# An antibody Fv against a ThiS family protein

The surface covered by this antibody was a face of short strands, bordered by loops and a small helix, on a ThiS family protein from Alphaproteobacteria. Aromatic and aliphatic side chains lay there among charged ones. All structures and outcomes described here came from computational prediction and assessment of the interface, not from measurement.

Target sequence: MVEVHLWSGLRSLAGGCEVVSVEARDTGEMLRALVRAHPELQAPIDAGVSVAIDGRVIASGLTEPIPEGAEVYLMQRLRGG

Starting design: VH: QVQLKESGPGLVAPSQSLSITCTVSGFSLTTRLINWVRQPPGKGLEWLGMIRGSGSTSYNSALKSRLSISKDNSKSQVFLKMNSLHTDDTARYYCARNYHLALDYWGQGTTLTVSS VL: DIQMTQSPASLSASVGETVTITCRASGNIYDILAWYQQKQGKSPQLLVYYANSLADGVPSRFSGSGSGTQYSLKINSLQPEDFGSYYCQHGYEMPWTFGGGTKLEIK

The predicted pose of the binder on its target:
């Protein structure tokens, strides 16, 4: 079980939740599980999000392991201009 | 109610060791990162390191040979230990909670004076 | 290490004015930039995280902006309680580093 903290701009797309709990062992599973729980997150995830795990920014990829009890953040990727 | 509070010795002689305790409430240390930051008198802020819910740590490389961060989850306490103190270590020491790679809640800080 | 260069180092302004404080990072920090207010003798308080997201309870007269290596904190309609020191901080990579601070004095 992973508790995913949502950036404030994403919360309305997750029923107002600040934290969403999902079953995931890596970042790809996490993102897919978030969309299954809250389908409206698909659009911002497709547009690009940043992930932080235990105080480290994950540069890229969908295969980064998520340890048990990790503190995970889903953040807005770059806004244009 | 999220709260953090530091307690430490206040005054310590050079070459001795420092131990500061951060006591937290309103959240669990098993899922939230705690950071340590210090501020010398009249100066800016310096990040010292962090401890994760798992207990793993990361340290500022400038200080890592002298620093140790540990915790006791059941007592809701995080510990900062620093060896081989110098007068330049005189500062106010804070613990703070991670939030989106920033620090949303800070303790009031505890002042350490290193003086012979 | 990524260094944060904050300007100005000090600033005087009157109540009701708008002020802007800037931070430059020595490398791209990808919007992972926070702003803090610290009043004399007190702990820092988070104002902005992720470059432009206002922390809970922070008045809307505060706003953050910027991208890449250039970031700003804007305070509209300055109030007497806004005096103090302001710091930026990046969390993109370790060590996390802070700007040198801006002391804001109200005339």
């Amino acid at each position: 079980m992973v508790e995913v903290h949502l950036w404030s701009g994403l919360r309305s797309l997750a029923g107002g939740c600040e934290v969403v709990s999902v079953e995931a062992r890596d970042t790809g599973e996490m993102l897919r599980a978030l969309v299954r729980a809250h389908p409206e997150l698909q659009a911002p995830i497709d547009a690009g999000v940043s992930v932080a795990i235990d105080g480290r920014v994950i540069a890229s990829g969908l295969t980064e392991p998520i340890p048990e009890g990790a503190e995970v953040y889903l953040m807005q990727r770059l806004r244009g201009g | 109610q999220v709260q953090l509070k530091e307690s430490g010795p206040g005054l310590v002689a050079p070459s001795q060791s420092l131990s500061i305790t951060c006591t937290v409430s309103g959240f669990s240390l098993t899922t939230r990162l705690i950071n340590w930051v210090r501020q010398p008198p009249g100066k800016g802020l310096e990040w010292l390191g962090m401890i994760r819910g798992s207990g793993s740590t990361s340290y500022n490389s400038a200080l890592k040979s002298r620093l140790s961060i540990s915790k006791d989850n059941s007592k809701s306490q995080v510990f900062l230990k620093m060896n081989s103190l110098h007068t330049d270590d005189t500062a106010r020491y804070y613990c703070a909670r991670n939030y989106h790679l920033a620090l949303d809640y800070w303790g009031q800080g505890t002042t350490l004076t290193v003086s012979s | 290490d990524i260094q944060m260069t904050q300007s100005p180092a000090s600033l005087s302004a009157s109540v009701g004015e708008t002020v802007t404080i800037t931070c430059r990072a020595s490398g791209n920090i990808y919007d992972i930039l926070a702003w803090y207010q610290q009043k004399q003798g007190k702990s820092p308080q988070l104002l902005v995280y992720y470059a432009n997201s206002l922390a809970d309870g922070v008045p809307s007269r505060f706003s953050g902006s910027g991208s890449g290596t250039q970031y700003s904190l804007k305070i509209n309609s300055l109030q007497p309680e806004d005096f103090g020191s302001y710091y930026c901080q990046h969390g993109y990579e370790m060590p996390w580093t802070f700007g040198g601070g801006t002391k804001l004095e109200i005339k």

Binder residues carry HC for the heavy chain or LC for the light chain, and unprefixed residues belong to the target. Numbering is sequential along each chain, not by an antibody scheme. Each design was made from the best design so far and compared with it.

## The strand face and its rim

The first design changed HC L to M at position 101 and LC Y to F at position 92. The leucine had rested against A52, G55 and M75, and the tyrosine against V57. The calculation had no real preference, and the starting design was retained. The methionine reached Y73 in place of G55, and the phenylalanine still met V57, while HC R32 lost a hydrogen bond to Y73 and LC Y50 its packing against Q76. Both replacements were hydrophobic and similar in size to the originals, which probably limited their effect.

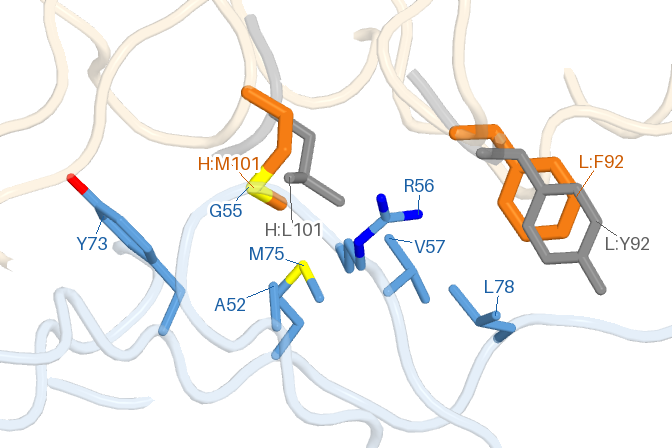
HC L to M at position 101 and LC Y to F at position 92 are shown near A52, V57, Y73 and M75, with old side chains gray, new ones orange and target residues blue. These views use one predicted model apiece and draw its polar contacts as dashes; some don't hold up in repeat predictions, and the text doesn't count them.

Next came HC S to A at position 58 and LC Y to F at position 50. The serine had hydrogen-bonded to R56; the tyrosine had lain against W7, M75 and Q76 and bonded to the Q76 backbone. The calculation disfavored the pair. The phenylalanine kept the packing, but both hydrogen bonds vanished with the hydroxyl groups, and either loss could have mattered.

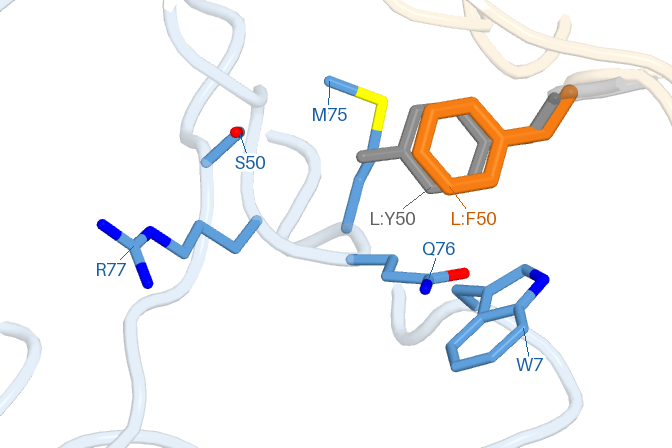
LC Y to F at position 50 is shown with W7, M75 and Q76.

LC Y to F at position 50 was tried again with HC Y to L at position 99, LC D to G at position 31 and LC I to R at position 32. HC Y99 had hydrogen-bonded to R11, LC I32 had touched V57, and LC D31 had no stable partner. This design was also disfavored. The leucine met Y73, the glycine grazed L78, and the arginine bonded to the target's S50 while lying against V57 and M75. LC D56 gained a salt bridge with R11. These gains apparently failed to offset losses that included the Q76 backbone bond and the contact of LC position 50 with W7.

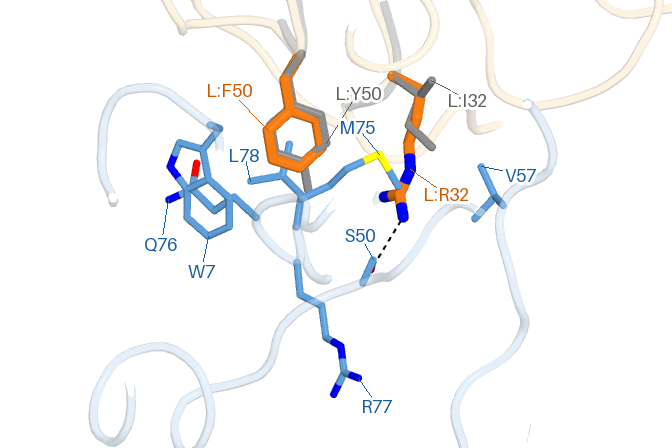
LC Y to F at position 50 and LC I to R at position 32 are shown with the target's W7, S50, V57, M75 and Q76.

## Around E71 and R56

HC N to D at position 98 was paired with LC S to T at position 53. The asparagine had hydrogen-bonded to E71, and the serine to W7. The calculation strongly disfavored the result and could not place the antibody reliably. An aspartate facing E71 would bring two negative charges together, a plausible cause, although the threonine was not tested separately.

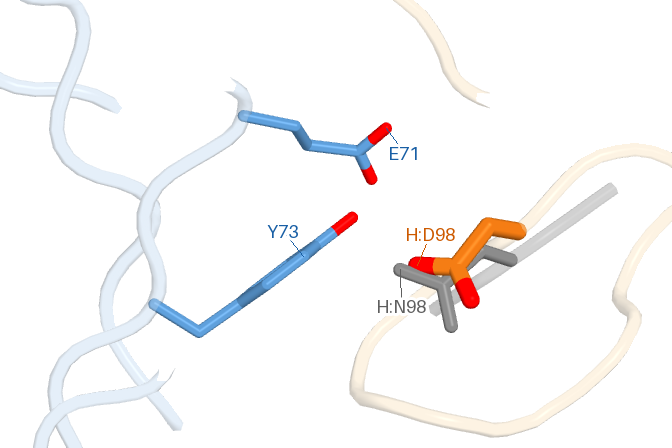
HC N to D at position 98 is shown beside E71 and Y73.

Another design combined HC S to E at position 58, the site of the hydrogen bond to R56, with LC D to N at position 31, which lacked a lasting contact. It was favored by the calculation, and both mutations were carried forward. The glutamate found no stable partner, the asparagine only brushed L78, and HC M50 lost contact with G55. These contacts did not explain the gain, though an acid in the neighborhood of R56 may have helped at longer range.

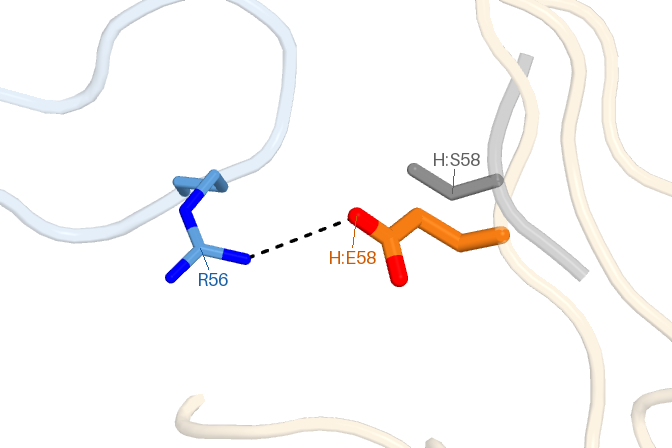
HC S to E at position 58 is shown with R56.

HC N to M at position 98 then accompanied three LC mutations: A to K at position 55, M to Y at position 94 and W to S at position 96. HC N98 had bonded to E71, LC M94 and LC W96 had grazed G55, and LC A55 had no regular contact. The combination was heavily disfavored. The new tyrosine bonded to the G55 backbone and HC H100 to the Y73 backbone, but the lysine and serine found no partners and the methionine only skimmed G55 and E71. HC L33 lost its hold on E71, and HC R32 its bond to Y73. Disruption of this polar network probably outweighed the new bonds.

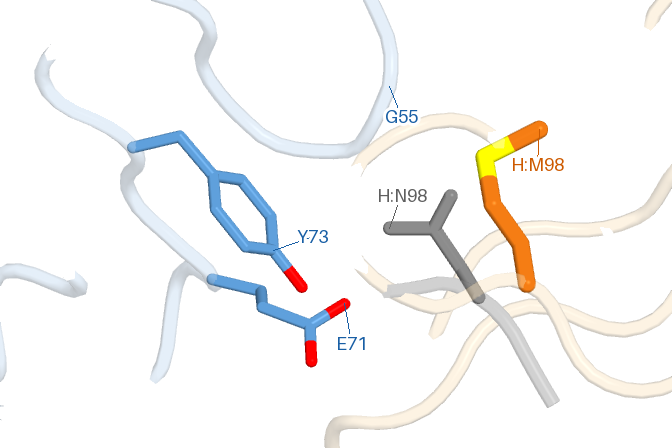
HC N to M at position 98 is shown with G55, E71 and Y73.

## The aromatic patch and the flanking loops

HC L to K at position 33 was made together with HC H to F at position 100. The leucine had contacted D54 and E71, with a backbone hydrogen bond to the latter; the histidine had lain against H5, L6, W7 and Y73. The design was strongly disfavored, and no dependable complex emerged. Lysine might seem suited to two acidic neighbors, but it may have fitted poorly where a branched hydrophobic side chain had sat. The pairing left the cause open.

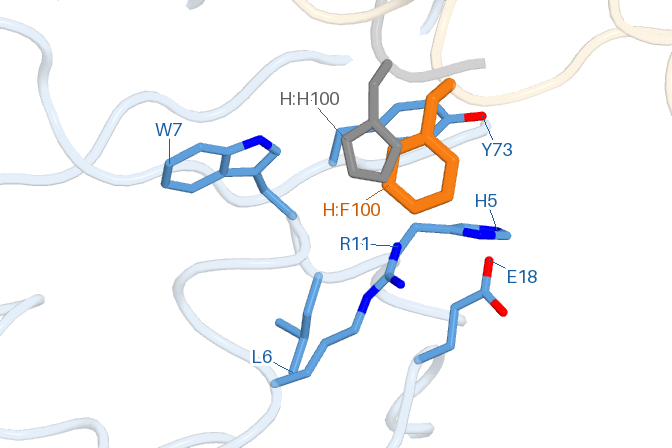
HC H to F at position 100 is shown among H5, L6, W7 and Y73.

Two peripheral mutations followed, LC N to D at position 31 and LC N to D at position 52. The asparagines had lightly touched L78 and W7, respectively. The calculation disfavored the change. LC D31 still brushed L78, while LC D52 had no persistent contact. Such small differences explained little, although charges near hydrophobic side chains can be costly if they lose access to water.

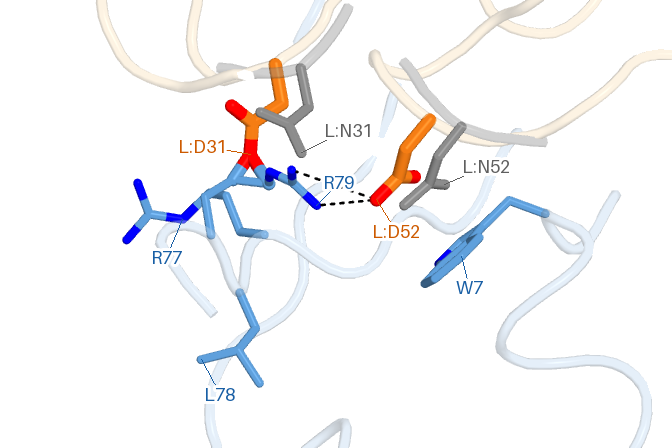
LC N to D at positions 31 and 52 is shown near W7, R77, L78 and R79.

HC R to Y at position 32 came with LC G to N at position 91. The arginine had formed a salt bridge with E71 and a hydrogen bond to Y73, while the glycine had just reached V57. Strongly disfavored by the calculation, this design had no trustworthy binding geometry. Tyrosine could not supply the positive charge, and a side chain in place of glycine may have added crowding.

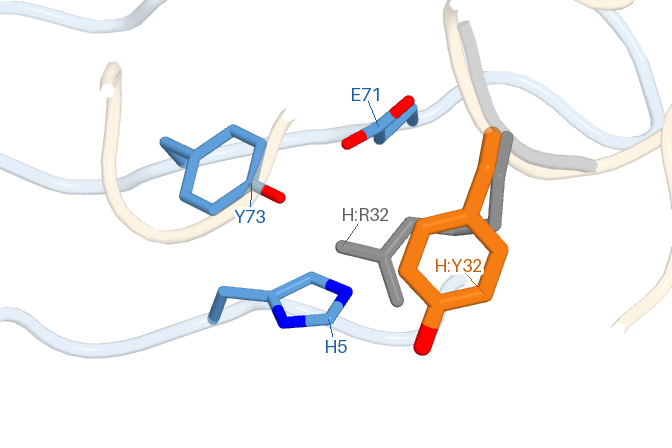
HC R to Y at position 32, laid onto the earlier design's pose, is shown with H5, E71 and Y73.

## The HC loops between D54 and R11

HC R to M at position 52 and HC Y to E at position 99 were tested together. The arginine had lain against D54 and bonded to its backbone, despite the like charge of nearby R56; the tyrosine had bonded to R11. The calculation came out firmly against the design, leaving its position on the target uncertain. Methionine removed the repulsion but could not donate the hydrogen bond, and a glutamate near R11 might also have been repelled by E18.

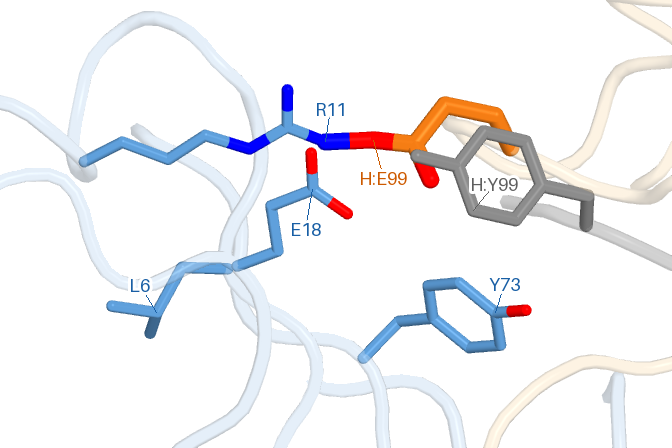
HC Y to E at position 99 is shown with L6, R11, E18 and Y73.

HC L to K at position 33 returned, now with HC Y to F at position 99, LC Y to N at position 30 and LC I to L at position 32. The HC residues had engaged D54, E71 and R11, whereas the LC residues had only grazed L78, V57 and M75. Again the design was heavily disfavored and could not be placed with confidence. The recurrence cast suspicion on the lysine without isolating it.

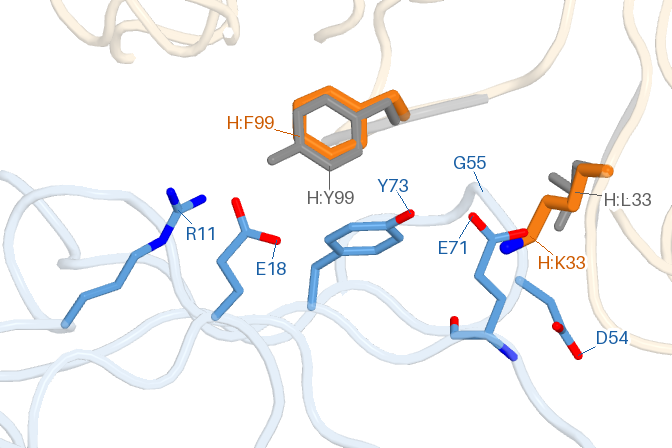
HC L to K at position 33 and HC Y to F at position 99, laid onto the earlier design's pose, are shown with R11, D54, E71 and Y73.

The next pair was HC R to N at position 32 and HC L to P at position 101. The arginine had held E71 and Y73, and the leucine had covered A52 and G55. The calculation strongly disfavored this design and gave no reliable complex. Asparagine lacked the reach and charge of arginine, and proline may have distorted the HC CDR3 loop.

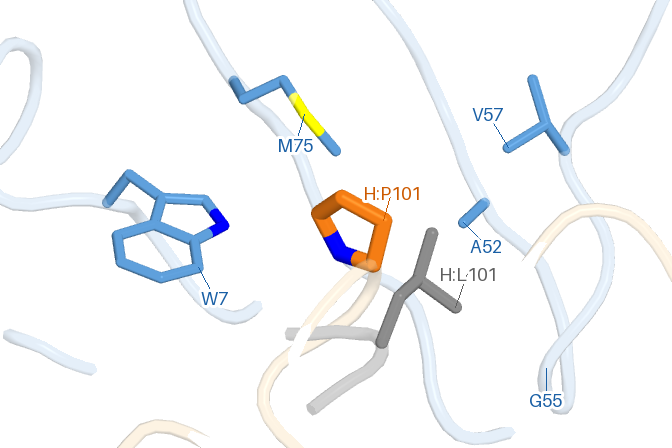
HC L to P at position 101 is shown with A52, G55, V57 and M75.

HC Y to Q at position 99 was combined with LC Y to K at position 92, replacing rings that had bonded to R11 and rested on V57, respectively. The result was disfavored by a wide margin. The glutamine made only glancing contact with Y73, as did the lysine with V57. Weaker cover of V57, with a positive charge introduced near R56, offered one explanation.

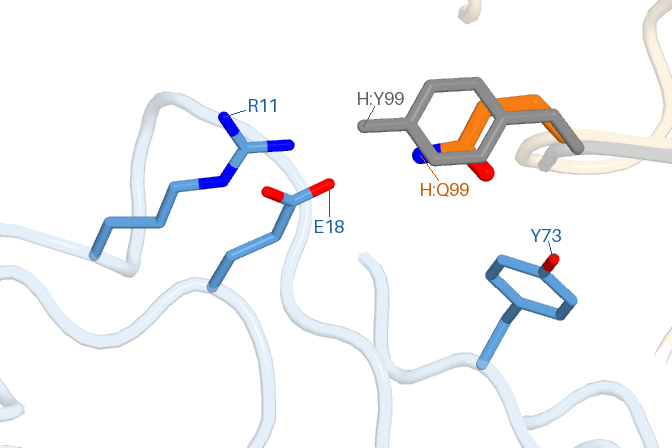
HC Y to Q at position 99 is shown with R11, E18 and Y73.

HC Y to A at position 99 was then joined by LC Y to V at position 49, a framework site. Both tyrosines had hydrogen-bonded to R11. The calculation favored this design, which became the best design so far. The alanine just touched Y73 and the valine had no stable contact. LC I32 gained packing against L78, while LC Y50 lost its bond to the Q76 backbone. The bonds to R11 were evidently dispensable. Smaller side chains may have let the loops settle differently, but the contacts gave no clear reason.

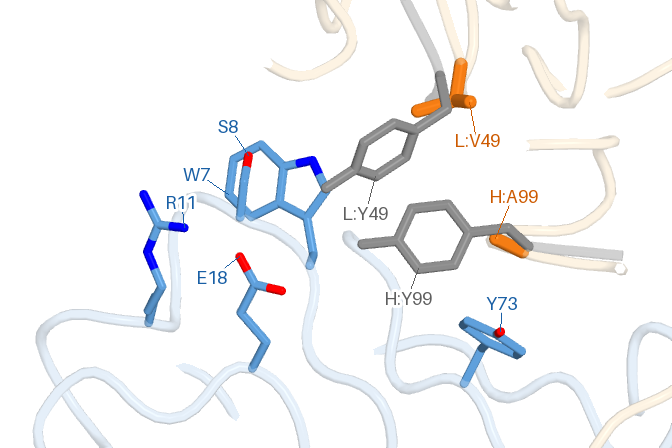
LC Y to V at position 49 and HC Y to A at position 99 are shown with W7, S8, R11 and Y73.

## From D54 across to W7 and M75

Four HC mutations came together: T to W at position 31, L to Y at position 33, R to K at position 52 and L to F at position 101. The threonine had skimmed E3, G69 and E71, HC L33 had engaged D54 and E71, the arginine had bonded to D54, and HC L101 had covered A52 and G55. The set was strongly disfavored, with no credible placement. The added rings may have overfilled the interface.

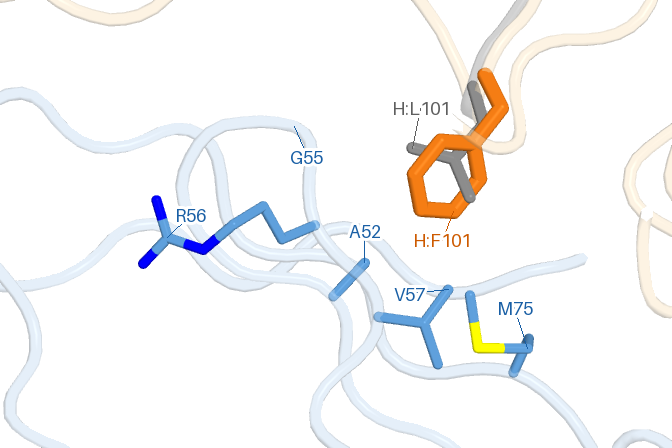
HC L to F at position 101 is shown with A52, G55, V57 and M75.

HC L to H at position 33, beside D54 and E71, was paired with HC H to Y at position 100, where the histidine had rested on Y73. This too was heavily disfavored, and the complex was poorly defined. Loss of the leucine was again a suspect, though the tyrosine's hydroxyl might also have been hard to accommodate.

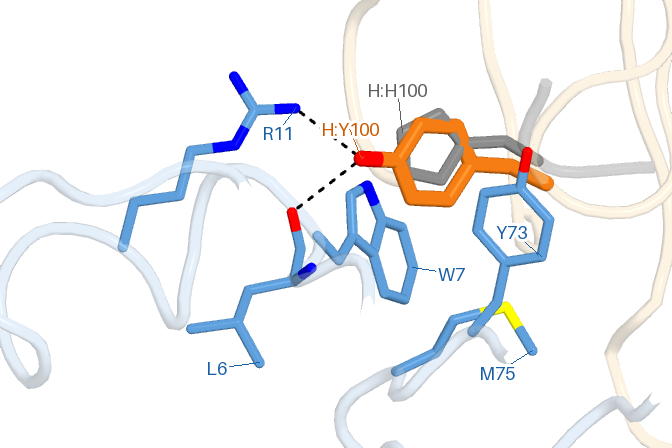
HC H to Y at position 100 is shown with L6, W7, Y73 and M75.

A further design made HC E to D at position 58, HC H to F at position 100, LC V to Y at position 49 and LC Y to E at position 50. HC E58 and LC V49 had lacked stable partners, HC H100 had touched Y73, and LC Y50 had lain against W7 and M75. The calculation favored the combination, and all four mutations were kept.

The aspartate formed a salt bridge with R56, and the phenylalanine spread across H5, L6, W7, Y73 and M75. The restored tyrosine met W7 and bonded to the S8 backbone, while the glutamate lay against M75 and Q76 and bonded to the Q76 backbone. HC N98 gained a backbone bond to Y73 and HC L101 reached V57 and M75, although LC I32 left L78. Fuller hydrophobic cover edged with polar bonds was the likely benefit, with no single mutation isolated. The result also suggested that HC K33 had been the trouble in the earlier design containing HC F100.

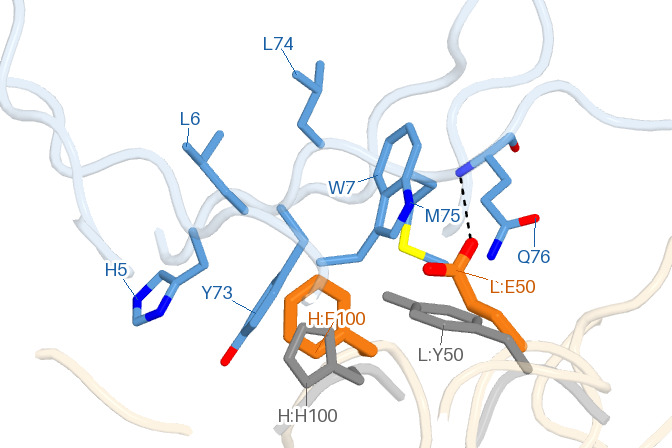
HC H to F at position 100 and LC Y to E at position 50 are shown with H5, L6, W7, Y73, M75 and Q76.

HC R to K at position 32, HC A to K at position 99 and HC L to F at position 101 were then combined with LC Y to F at position 49. The arginine had held E71 and Y73, the alanine had grazed Y73, the leucine had covered A52, G55, V57 and M75, and the tyrosine had engaged W7 and S8. The calculation strongly disfavored the design and found no reliable arrangement. Crowding at HC position 101, a lysine near R11 or lost hydrogen bonds could each have contributed.

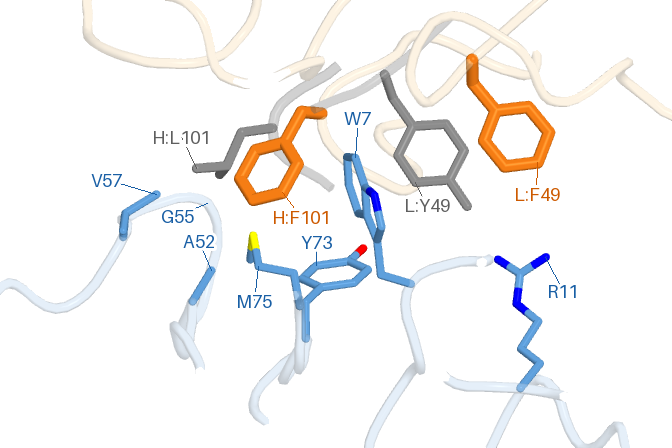
HC L to F at position 101 and LC Y to F at position 49 are shown with W7, A52, V57, Y73 and M75.

## The interface as a whole

The best design overall was the one that brought together HC D58, HC A99, HC F100, LC N31 and LC E50, with LC Y49 restored. It was strongly favored over the starting design, and its interface was predicted with confidence.

Final design: VH: QVQLKESGPGLVAPSQSLSITCTVSGFSLTTRLINWVRQPPGKGLEWLGMIRGSGSTDYNSALKSRLSISKDNSKSQVFLKMNSLHTDDTARYYCARNAFLALDYWGQGTTLTVSS VL: DIQMTQSPASLSASVGETVTITCRASGNIYNILAWYQQKQGKSPQLLVYEANSLADGVPSRFSGSGSGTQYSLKINSLQPEDFGSYYCQHGYEMPWTFGGGTKLEIK

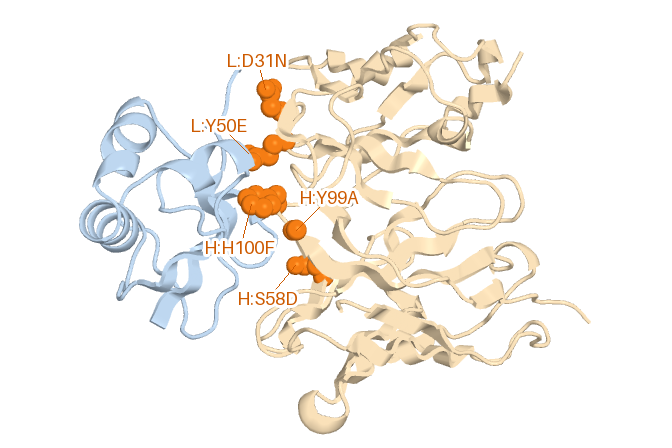
The whole final complex is shown with the target pale blue, the binder pale orange and side chains that differ from the start as orange spheres.

The predictions favored a hydrophobic center: phenylalanine at HC position 100 over W7, Y73 and M75, and leucine at HC position 101 over A52, G55 and V57, with LC I32 and LC Y92 also covering V57. Around D54 and E71 they favored retaining HC R32 for its salt bridge, HC L33 for its packing, and HC R52 and HC N98 as hydrogen-bond donors. At the rim they favored an acid at HC position 58 facing R56, a small residue at HC position 99, and side chains at LC positions 49 and 50 able to bond to the backbone of S8 and Q76. LC Y30 along the target's tail and LC D56 paired with R11 extended the modelled interface.

Because mutations always came in groups, the cautions were inferences. The predictions argued against replacing HC R32, HC L33, HC R52 or HC N98, and especially against an acid facing E71. They also discouraged proline or phenylalanine at HC position 101, phenylalanine at LC position 50, and lysine in place of the ring that covered V57.